The target is a lipocalin-like domain-containing protein from Flavobacterium.

Target sequence: MKHKFLALGLAGLFMTSCSSDDDNSNNVNMSLLTTKKWYYVSDRVNGETIPYEDHETCGKDYVEFTTTGTVSHVDVWNCNGNTPETETIPGTYNVTGKNIVINMAGFTLGANVKRLTSETLVLESQYDYDEDGTPETVTQTYTSQP

Starting binder sequence: MTYKEIAEELIRVGSNYIESGEGTAEDLRQDLKQIIKENRPSGLAEVPLKMLSQALVEEFKAQ

Predicted complex (target, then binder):
């Protein structure tokens, strides 16, 4: 037993301990999700990444999730000098496994949390992105970095 | 435009089609698409605006 252990029967021990480097387990990390402002970065649809280039110079649009099940989209629509003028669109959300359901402005969106790290949130959903009457799979990327 | 103002403009244009019954669903779709394109809503807010646009097109078609 000791010989296999040292000739690295420890290799078996390594293999049993090495699966923890996955950035997203079977569940959404709620402490990451709910403690950051998530600034909108880009969409990916039909194999193309489309950066959002219309943030105001005085502040960026972002989304925030609370521990009490609310979500807010904060839209910076204008600058008064260096002061952002904002509109907040409130909603609610619920997470089950890797799925998030958001109710906002009278509509319901279901999304999969494809990635959540301290810096990045990636949501995948289906909606009619190009407005031709047929839904596409859309991946939206957010950053916690302003 | 604010999100609210964009939504109100979509509703105004869609309601004009629905009340008049004139035009085509494709005409309405293109008008609503142009409003969203010109105002470029961001991220999560884009989704309900596009869902509203499609709902207005479907309501017009059901007339």

Every structure and binding effect here is computed, not measured.

## Trial 1

Q: The starting binder is the first parent. Its Thr2 rests on target Trp77, and its Val47 on target Leu109 and Tyr127. What consequence do you predict for engagement from swapping Thr2 to Asn and Val47 to Lys?

A: Much weaker predicted engagement, with no reliable pose. A charge in Val47's hydrophobic niche may be costly, though neither swap is tested alone.

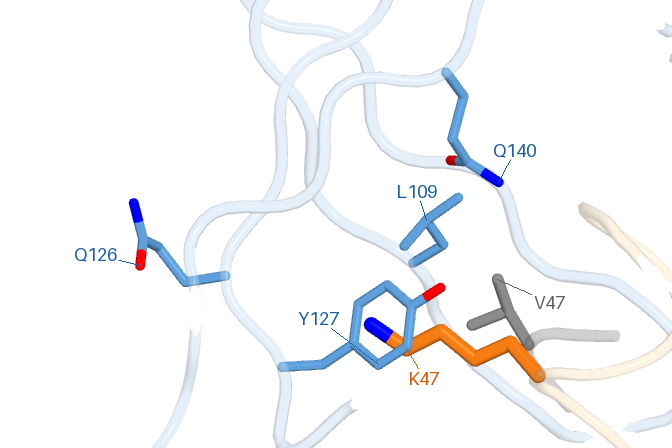
Val47 to Lys near target Leu109 and Tyr127, with the old side chain gray, the new one orange and target residues blue. Here and below, any dashes link polar atoms that lie close in one sampled model; some don't hold up in repeat predictions, and the text doesn't count them.

## Trial 2

Q: Binder Tyr3 lies against target Ile89 and Ala105, and its backbone hydrogen-bonds to target Glu87. Does Tyr3 to Arg give the target a stronger partner?

A: No, a weaker one is predicted. The binder sits differently, with Arg3 hydrogen-bonding to target Tyr52 and forming salt bridges with Asp54, Asp61 and Asp75. These apparently fail to replace the original fit.

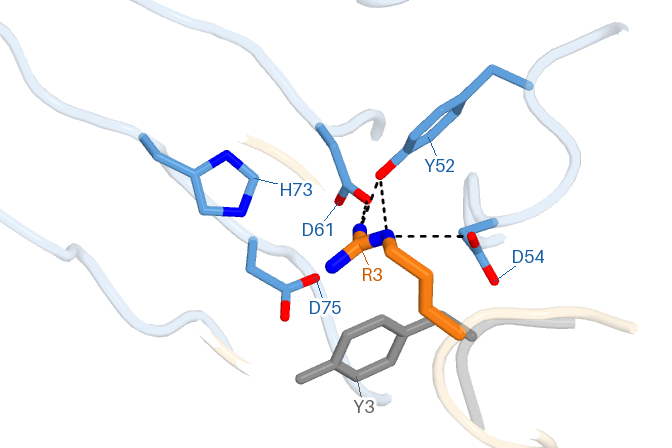
Tyr3 to Arg near target Asp54, Asp61 and Asp75, with the parent overlaid on the new pose.

## Trial 3

Q: Binder Lys4 makes a backbone hydrogen bond to target Glu87. Binder Lys33 bonds to the backbone of target Asp130 and touches Glu131. Tighter or looser binding after Lys4 to Arg and Lys33 to Arg?

A: Far looser in the prediction, and no dependable pose emerges. Both swaps keep their charge, and the contacts leave the loss unexplained.

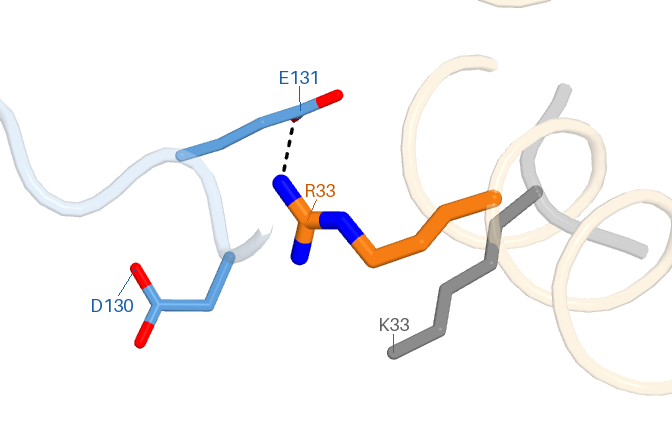
Lys33 to Arg beside target Asp130 and Glu131.

## Trial 4

Q: Binder Arg40 forms a salt bridge with target Asp54 and hydrogen bonds with Pro51 and Tyr52. How is binding affected by Arg40 to Lys, together with Lys33 to Tyr beside target Asp130?

A: Very negatively, as modelled, leaving the pose uncertain. Lysine may not reproduce arginine's spread of hydrogen bonds, and tyrosine removes a positive charge beside an acidic loop.

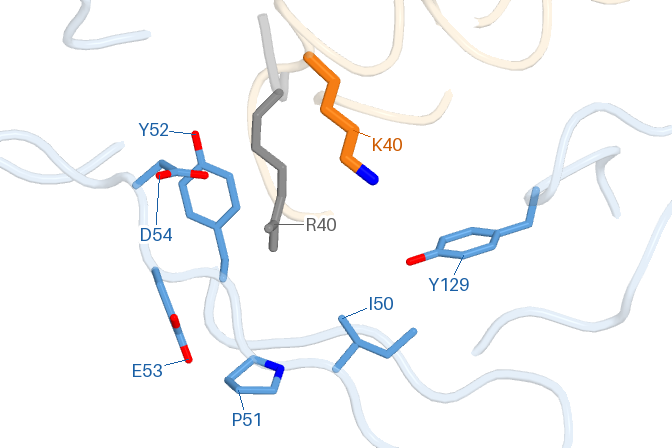
Arg40 to Lys, overlaid on the parent's pose, near target Pro51, Tyr52 and Asp54.

## Trial 5

Q: Binder Val47 nestles against target Leu109 and Tyr127. Does the Val47 to Leu variant bind less or more avidly than the parent?

A: Much less avidly, by prediction, with no trustworthy pose. Since leucine is also hydrophobic, and lysine fared badly too, this niche may need valine's compact shape.

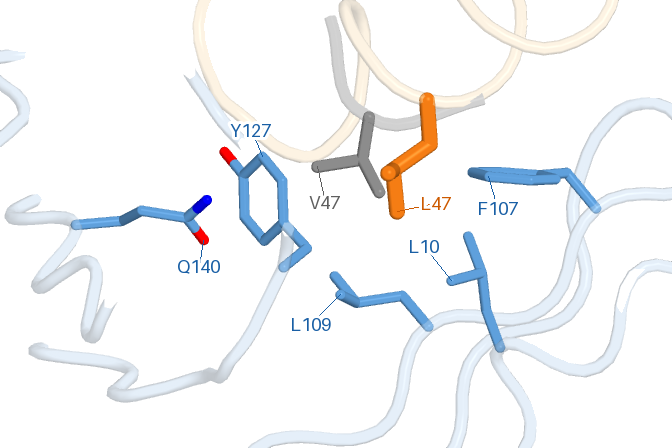
Val47 to Leu near target Phe107, Leu109 and Tyr127.

## Trial 6

Q: Binder Glu46 sits near a like charge, target Asp43. What does Glu46 to Met do to engagement?

A: Engagement is expected to be far weaker, and no clear pose is found. Methionine removes the repulsion, but this site may require a polar group.

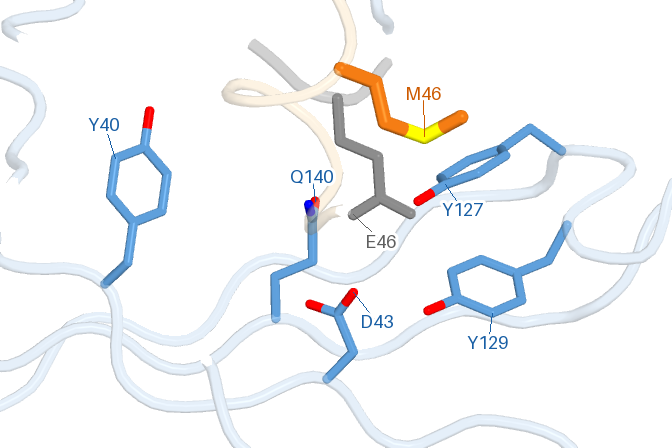
Glu46 to Met near target Tyr40, Asp43 and Tyr127.

## Trial 7

Q: Binder Leu49, in the third helix, has no lasting contact with the target. Does Leu49 to Asp make a stronger partner?

A: No, a far weaker one is predicted, without a settled pose. Contacts cannot explain this, but aspartate may destabilize the binder's helix or core.

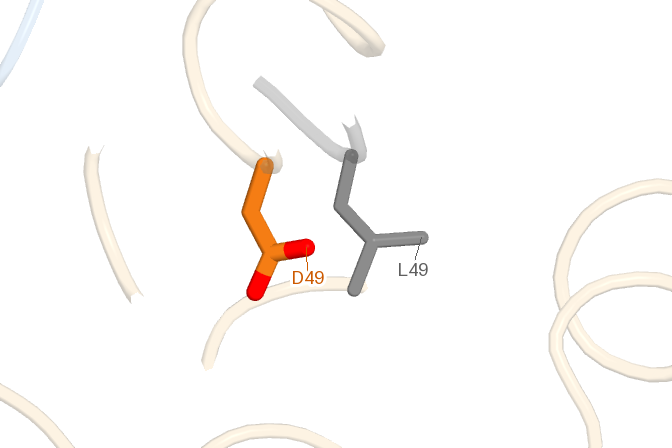
Leu49 to Asp, overlaid on the parent's pose, with no target residue near enough to draw.

## Trial 8

Q: Binder Leu32 grazes target Glu131. Binder Lys50 lies along target Tyr127, Tyr129 and Glu131, hydrogen-bonding to the Tyr129 backbone. Tighter or looser after Leu32 to Val and Lys50 to Leu?

A: Much looser, as computed, with the placement unresolved. Leucine cannot supply lysine's side-chain hydrogen bond, though the smaller residue at 32 may also matter.

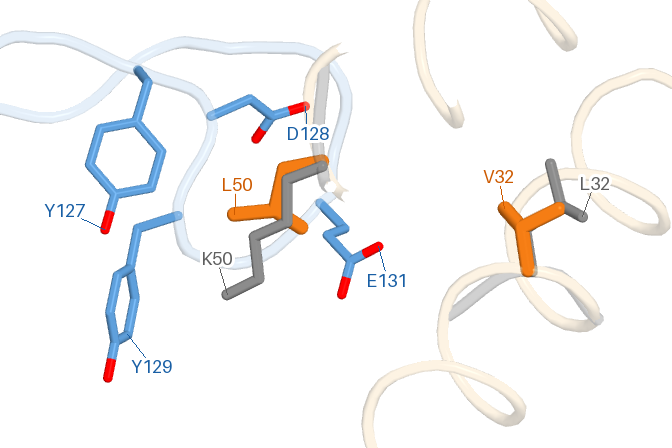
Lys50 to Leu and Leu32 to Val, overlaid on the parent's pose, near target Tyr127, Tyr129 and Glu131.

## Trial 9

Q: Binder Leu44 meets target Ile102 and Met104, and its backbone bonds to Tyr142. Binder Ser53 only brushes target Glu131. How is binding affected by Leu44 to Tyr and Ser53 to His?

A: The predicted effect is strongly negative, with no convincing pose. Tyrosine may fit leucine's pocket poorly, but histidine could share the blame.

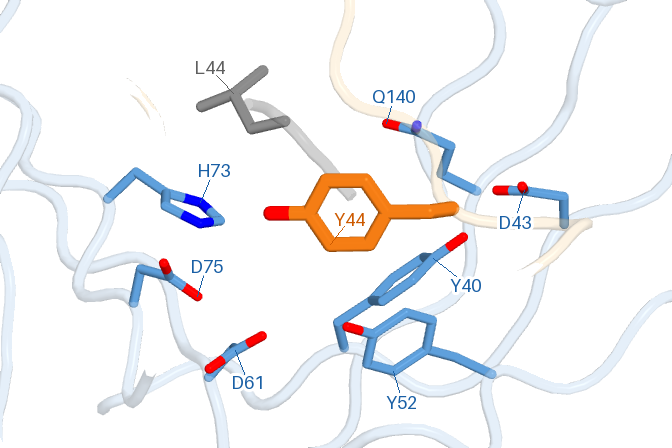
Leu44 to Tyr, overlaid on the parent's pose, near target Tyr40, His73 and Asp75.

## Trial 10

Q: Binder Thr2 touches target Trp77, and the backbone of binder Lys4 bonds to target Glu87. With Thr2 to Arg and Lys4 to Tyr, is binding less or more avid?

A: More avid, by prediction, and this becomes the parent. Arg2 lies against Trp77, and Tyr4 against Glu87. The larger side chains may cover these strand residues better, though the credit cannot be divided.

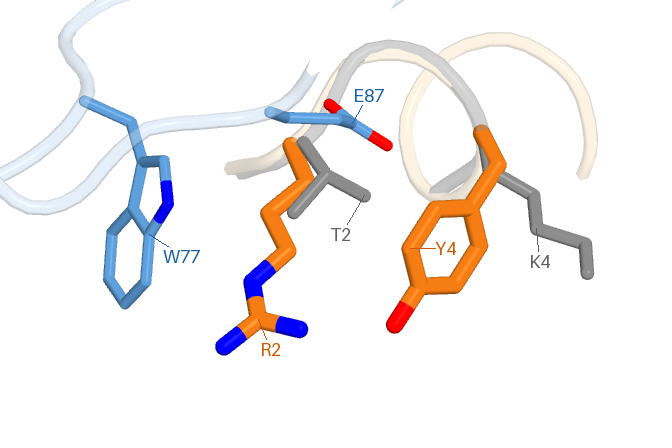
Thr2 to Arg and Lys4 to Tyr beside target Trp77 and Glu87, with the previous parent overlaid on the new pose.

## Trial 11

Q: Binder Lys33 bonds to the target's Asp130 backbone, while binder Glu59 has no persistent target contact. What follows for engagement from Lys33 to Tyr and Glu59 to Asp?

A: Far weaker predicted engagement. Tyr33 still touches target Glu131 but loses the hydrogen bond, and binder Arg29, Arg40 and Glu46 lose contacts too. Both variants carrying Tyr33 fare badly, suggesting this acidic loop prefers a positive partner.

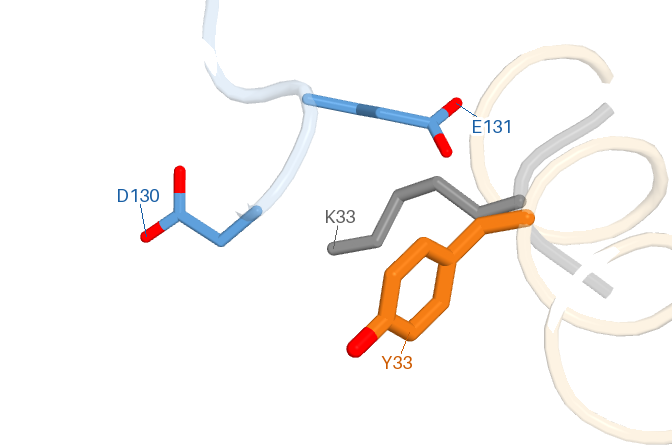
Lys33 to Tyr beside target Asp130 and Glu131.

## Trial 12

Q: Binder Tyr4 rests on target Glu87, and binder Gln54 skims target Asp128 and Gly133. Do Tyr4 to Phe and Gln54 to Lys give a stronger partner?

A: No, the modelled partner is much weaker. Phe4 keeps its contact, Lys54 makes no regular one, and binder Arg29, Arg40 and Leu44 each lose an interaction. Which swap causes this is unclear.

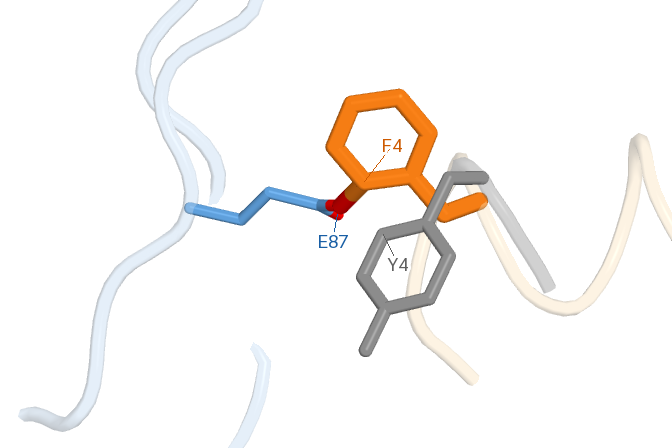
Tyr4 to Phe beside target Glu87.

## Trial 13

Q: Binder Lys33 still bonds to target Asp130. Binder Glu46 hydrogen-bonds to target Tyr127 but remains near Asp43. Tighter or looser after Lys33 to Arg and Glu46 to Gln?

A: Tighter in the prediction, so both swaps enter the parent. Arg33 bonds to the backbones of target Asp130 and Glu131, and Gln46 to target Tyr40 and Asp43. Glutamine plausibly relieves repulsion while staying polar, which methionine could not do. Arg33 was also in trial 3's losing pair, so its own contribution is uncertain.

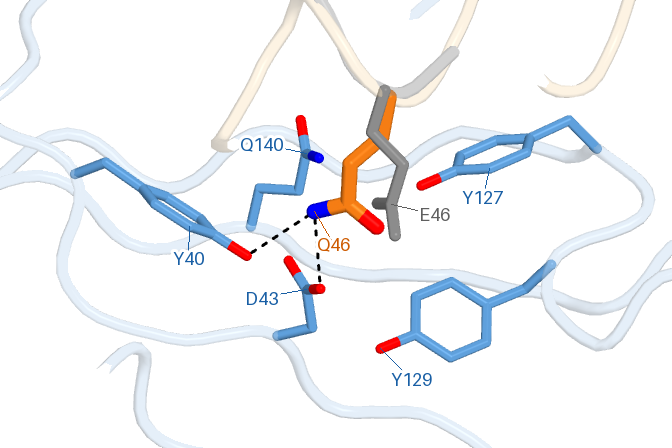
Glu46 to Gln near target Tyr40, Asp43 and Tyr127.

## Trial 14

Q: Binder Leu44 now contacts target Val63 and Ile102, and binder Leu52 contacts target Phe107. How is binding affected by Leu44 to Ala and Leu52 to Trp?

A: Very negatively, as computed. The pose shifts: Ala44 moves to target Tyr40 and His73, while Trp52 touches target Phe5 and Phe107. With tyrosine also faring poorly, position 44 may need a medium-sized hydrophobe, though neither test isolates it.

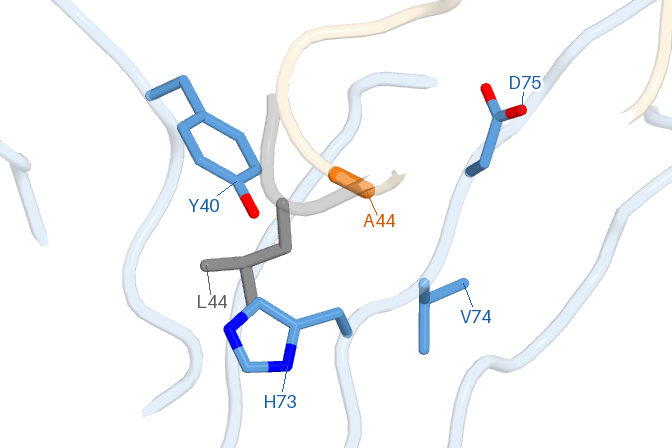
Leu44 to Ala near target Tyr40 and His73, with the parent overlaid on the new pose.

## Trial 15

Q: Binder Arg2 lies on target Trp77 and Glu87, and binder Arg33 bonds to target Asp130 and Glu131. Does a variant with Arg2 to Met and Arg33 to Leu bind less or more avidly?

A: Far less avidly, by prediction, with no credible pose. Each swap removes a positive charge beside acidic target residues, a likely cost.

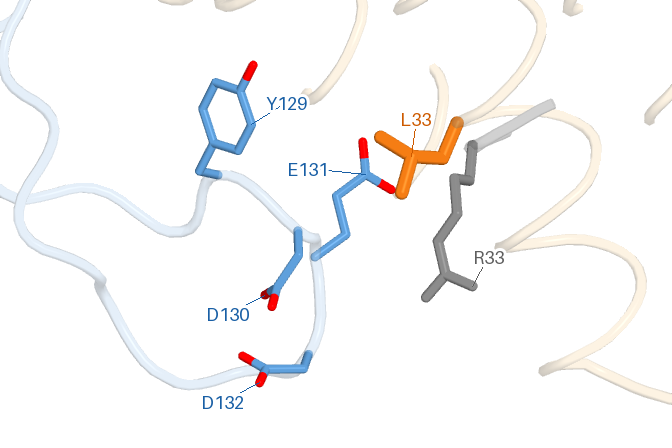
Arg33 to Leu near target Asp130, Glu131 and Asp132.

## Trial 16

Q: Binder Gln46 hydrogen-bonds to target Tyr40 and Asp43. What consequence do you predict from Gln46 to Lys?

A: Much weaker engagement is predicted, and the pose is unreliable. Opposite charge is apparently not enough. Glutamine can both donate and accept hydrogen bonds, whereas lysine's side chain only donates.

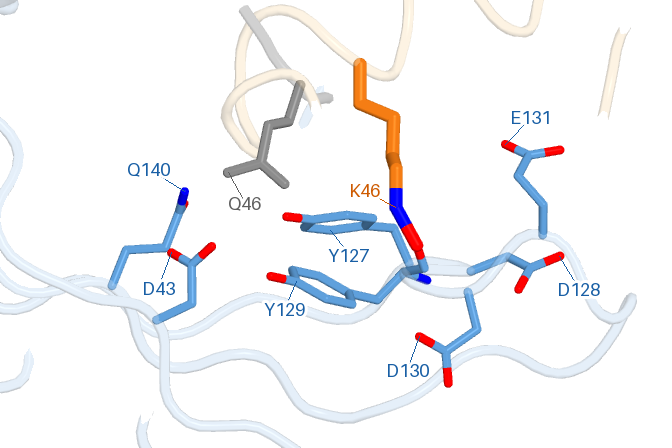
Gln46 to Lys near target Asp43, Tyr127 and Asp130.

## Trial 17

Q: Binder Pro48, in the third helix, touches target Ala105 and Phe107. Does Pro48 to Leu give the target a stronger partner?

A: Yes, a far stronger one is predicted, and it becomes the parent. Leu48 keeps those contacts and also reaches target Ile89 and Met104, probably filling the hydrophobic patch better. Removing proline may steady the helix too. Binder Arg29 gains a salt bridge with target Asp128, while binder Ser42 and Leu44 give up hydrogen bonds.

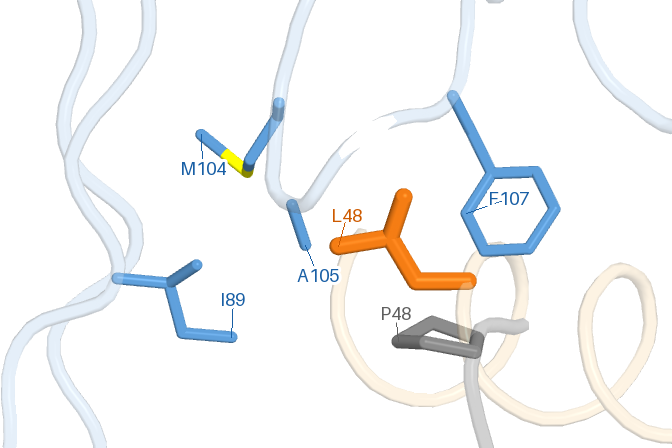
Pro48 to Leu among target Ile89, Met104, Ala105 and Phe107.

## Trial 18

Q: Binder Ala55 makes no sustained target contact. Tighter or looser after Ala55 to Val?

A: Neither, really, in the prediction, so the parent stays. Val55 reaches target Phe107, but binder Arg29 loses its salt bridge and binder Leu44 leaves target Val63, perhaps cancelling the gain.

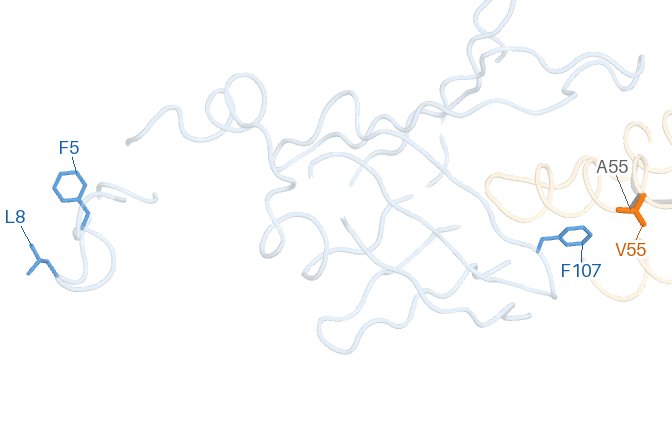
Ala55 to Val near target Phe5, Leu8 and Phe107.

## What the predictions favor

The best design comes from trial 17 and carries Thr2 to Arg, Lys4 to Tyr, Lys33 to Arg, Glu46 to Gln and Pro48 to Leu. It has a confidently modelled interface and far better predicted binding than the start.

Final binder sequence: MRYYEIAEELIRVGSNYIESGEGTAEDLRQDLRQIIKENRPSGLAQVLLKMLSQALVEEFKAQ

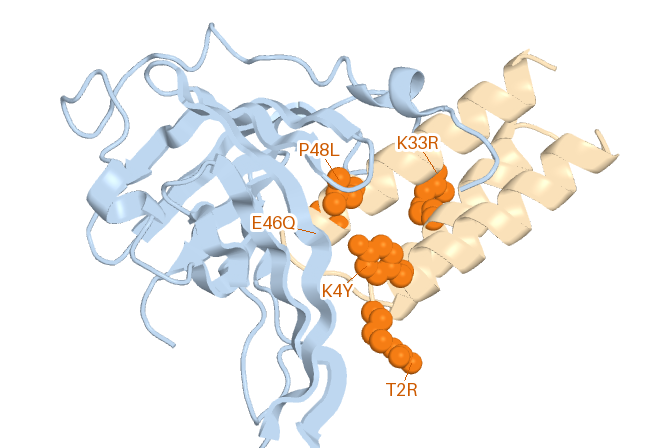
The final complex, with the target pale blue, the binder pale orange and side chains that differ from the start as orange spheres.

The predictions favor well-fitted hydrophobic side chains on the target's strands. Binder Leu48 covers target Ile89, Met104, Ala105 and Phe107, supported by binder Tyr3, Met51 and Leu52. Binder Val47 suits the niche at target Leu109 and Tyr127, and binder Leu44 the pocket around target Val63 and Ile102.

Near target Tyr40 and Asp43, they favor a neutral hydrogen-bonding glutamine at binder position 46. The target's acidic loops pair with positive side chains: binder Arg40 at Asp54, and binder Arg29, Arg33 and Lys50 along target residues 128 to 132. Binder Arg2 and Tyr4 together suit target Trp77 and Glu87.

The clearest things to avoid are arginine at binder position 3, methionine or lysine at 46, leucine at 47 and aspartate at 49. Paired swaps also caution against resizing Leu44 or removing the positive charge at 33 or 50.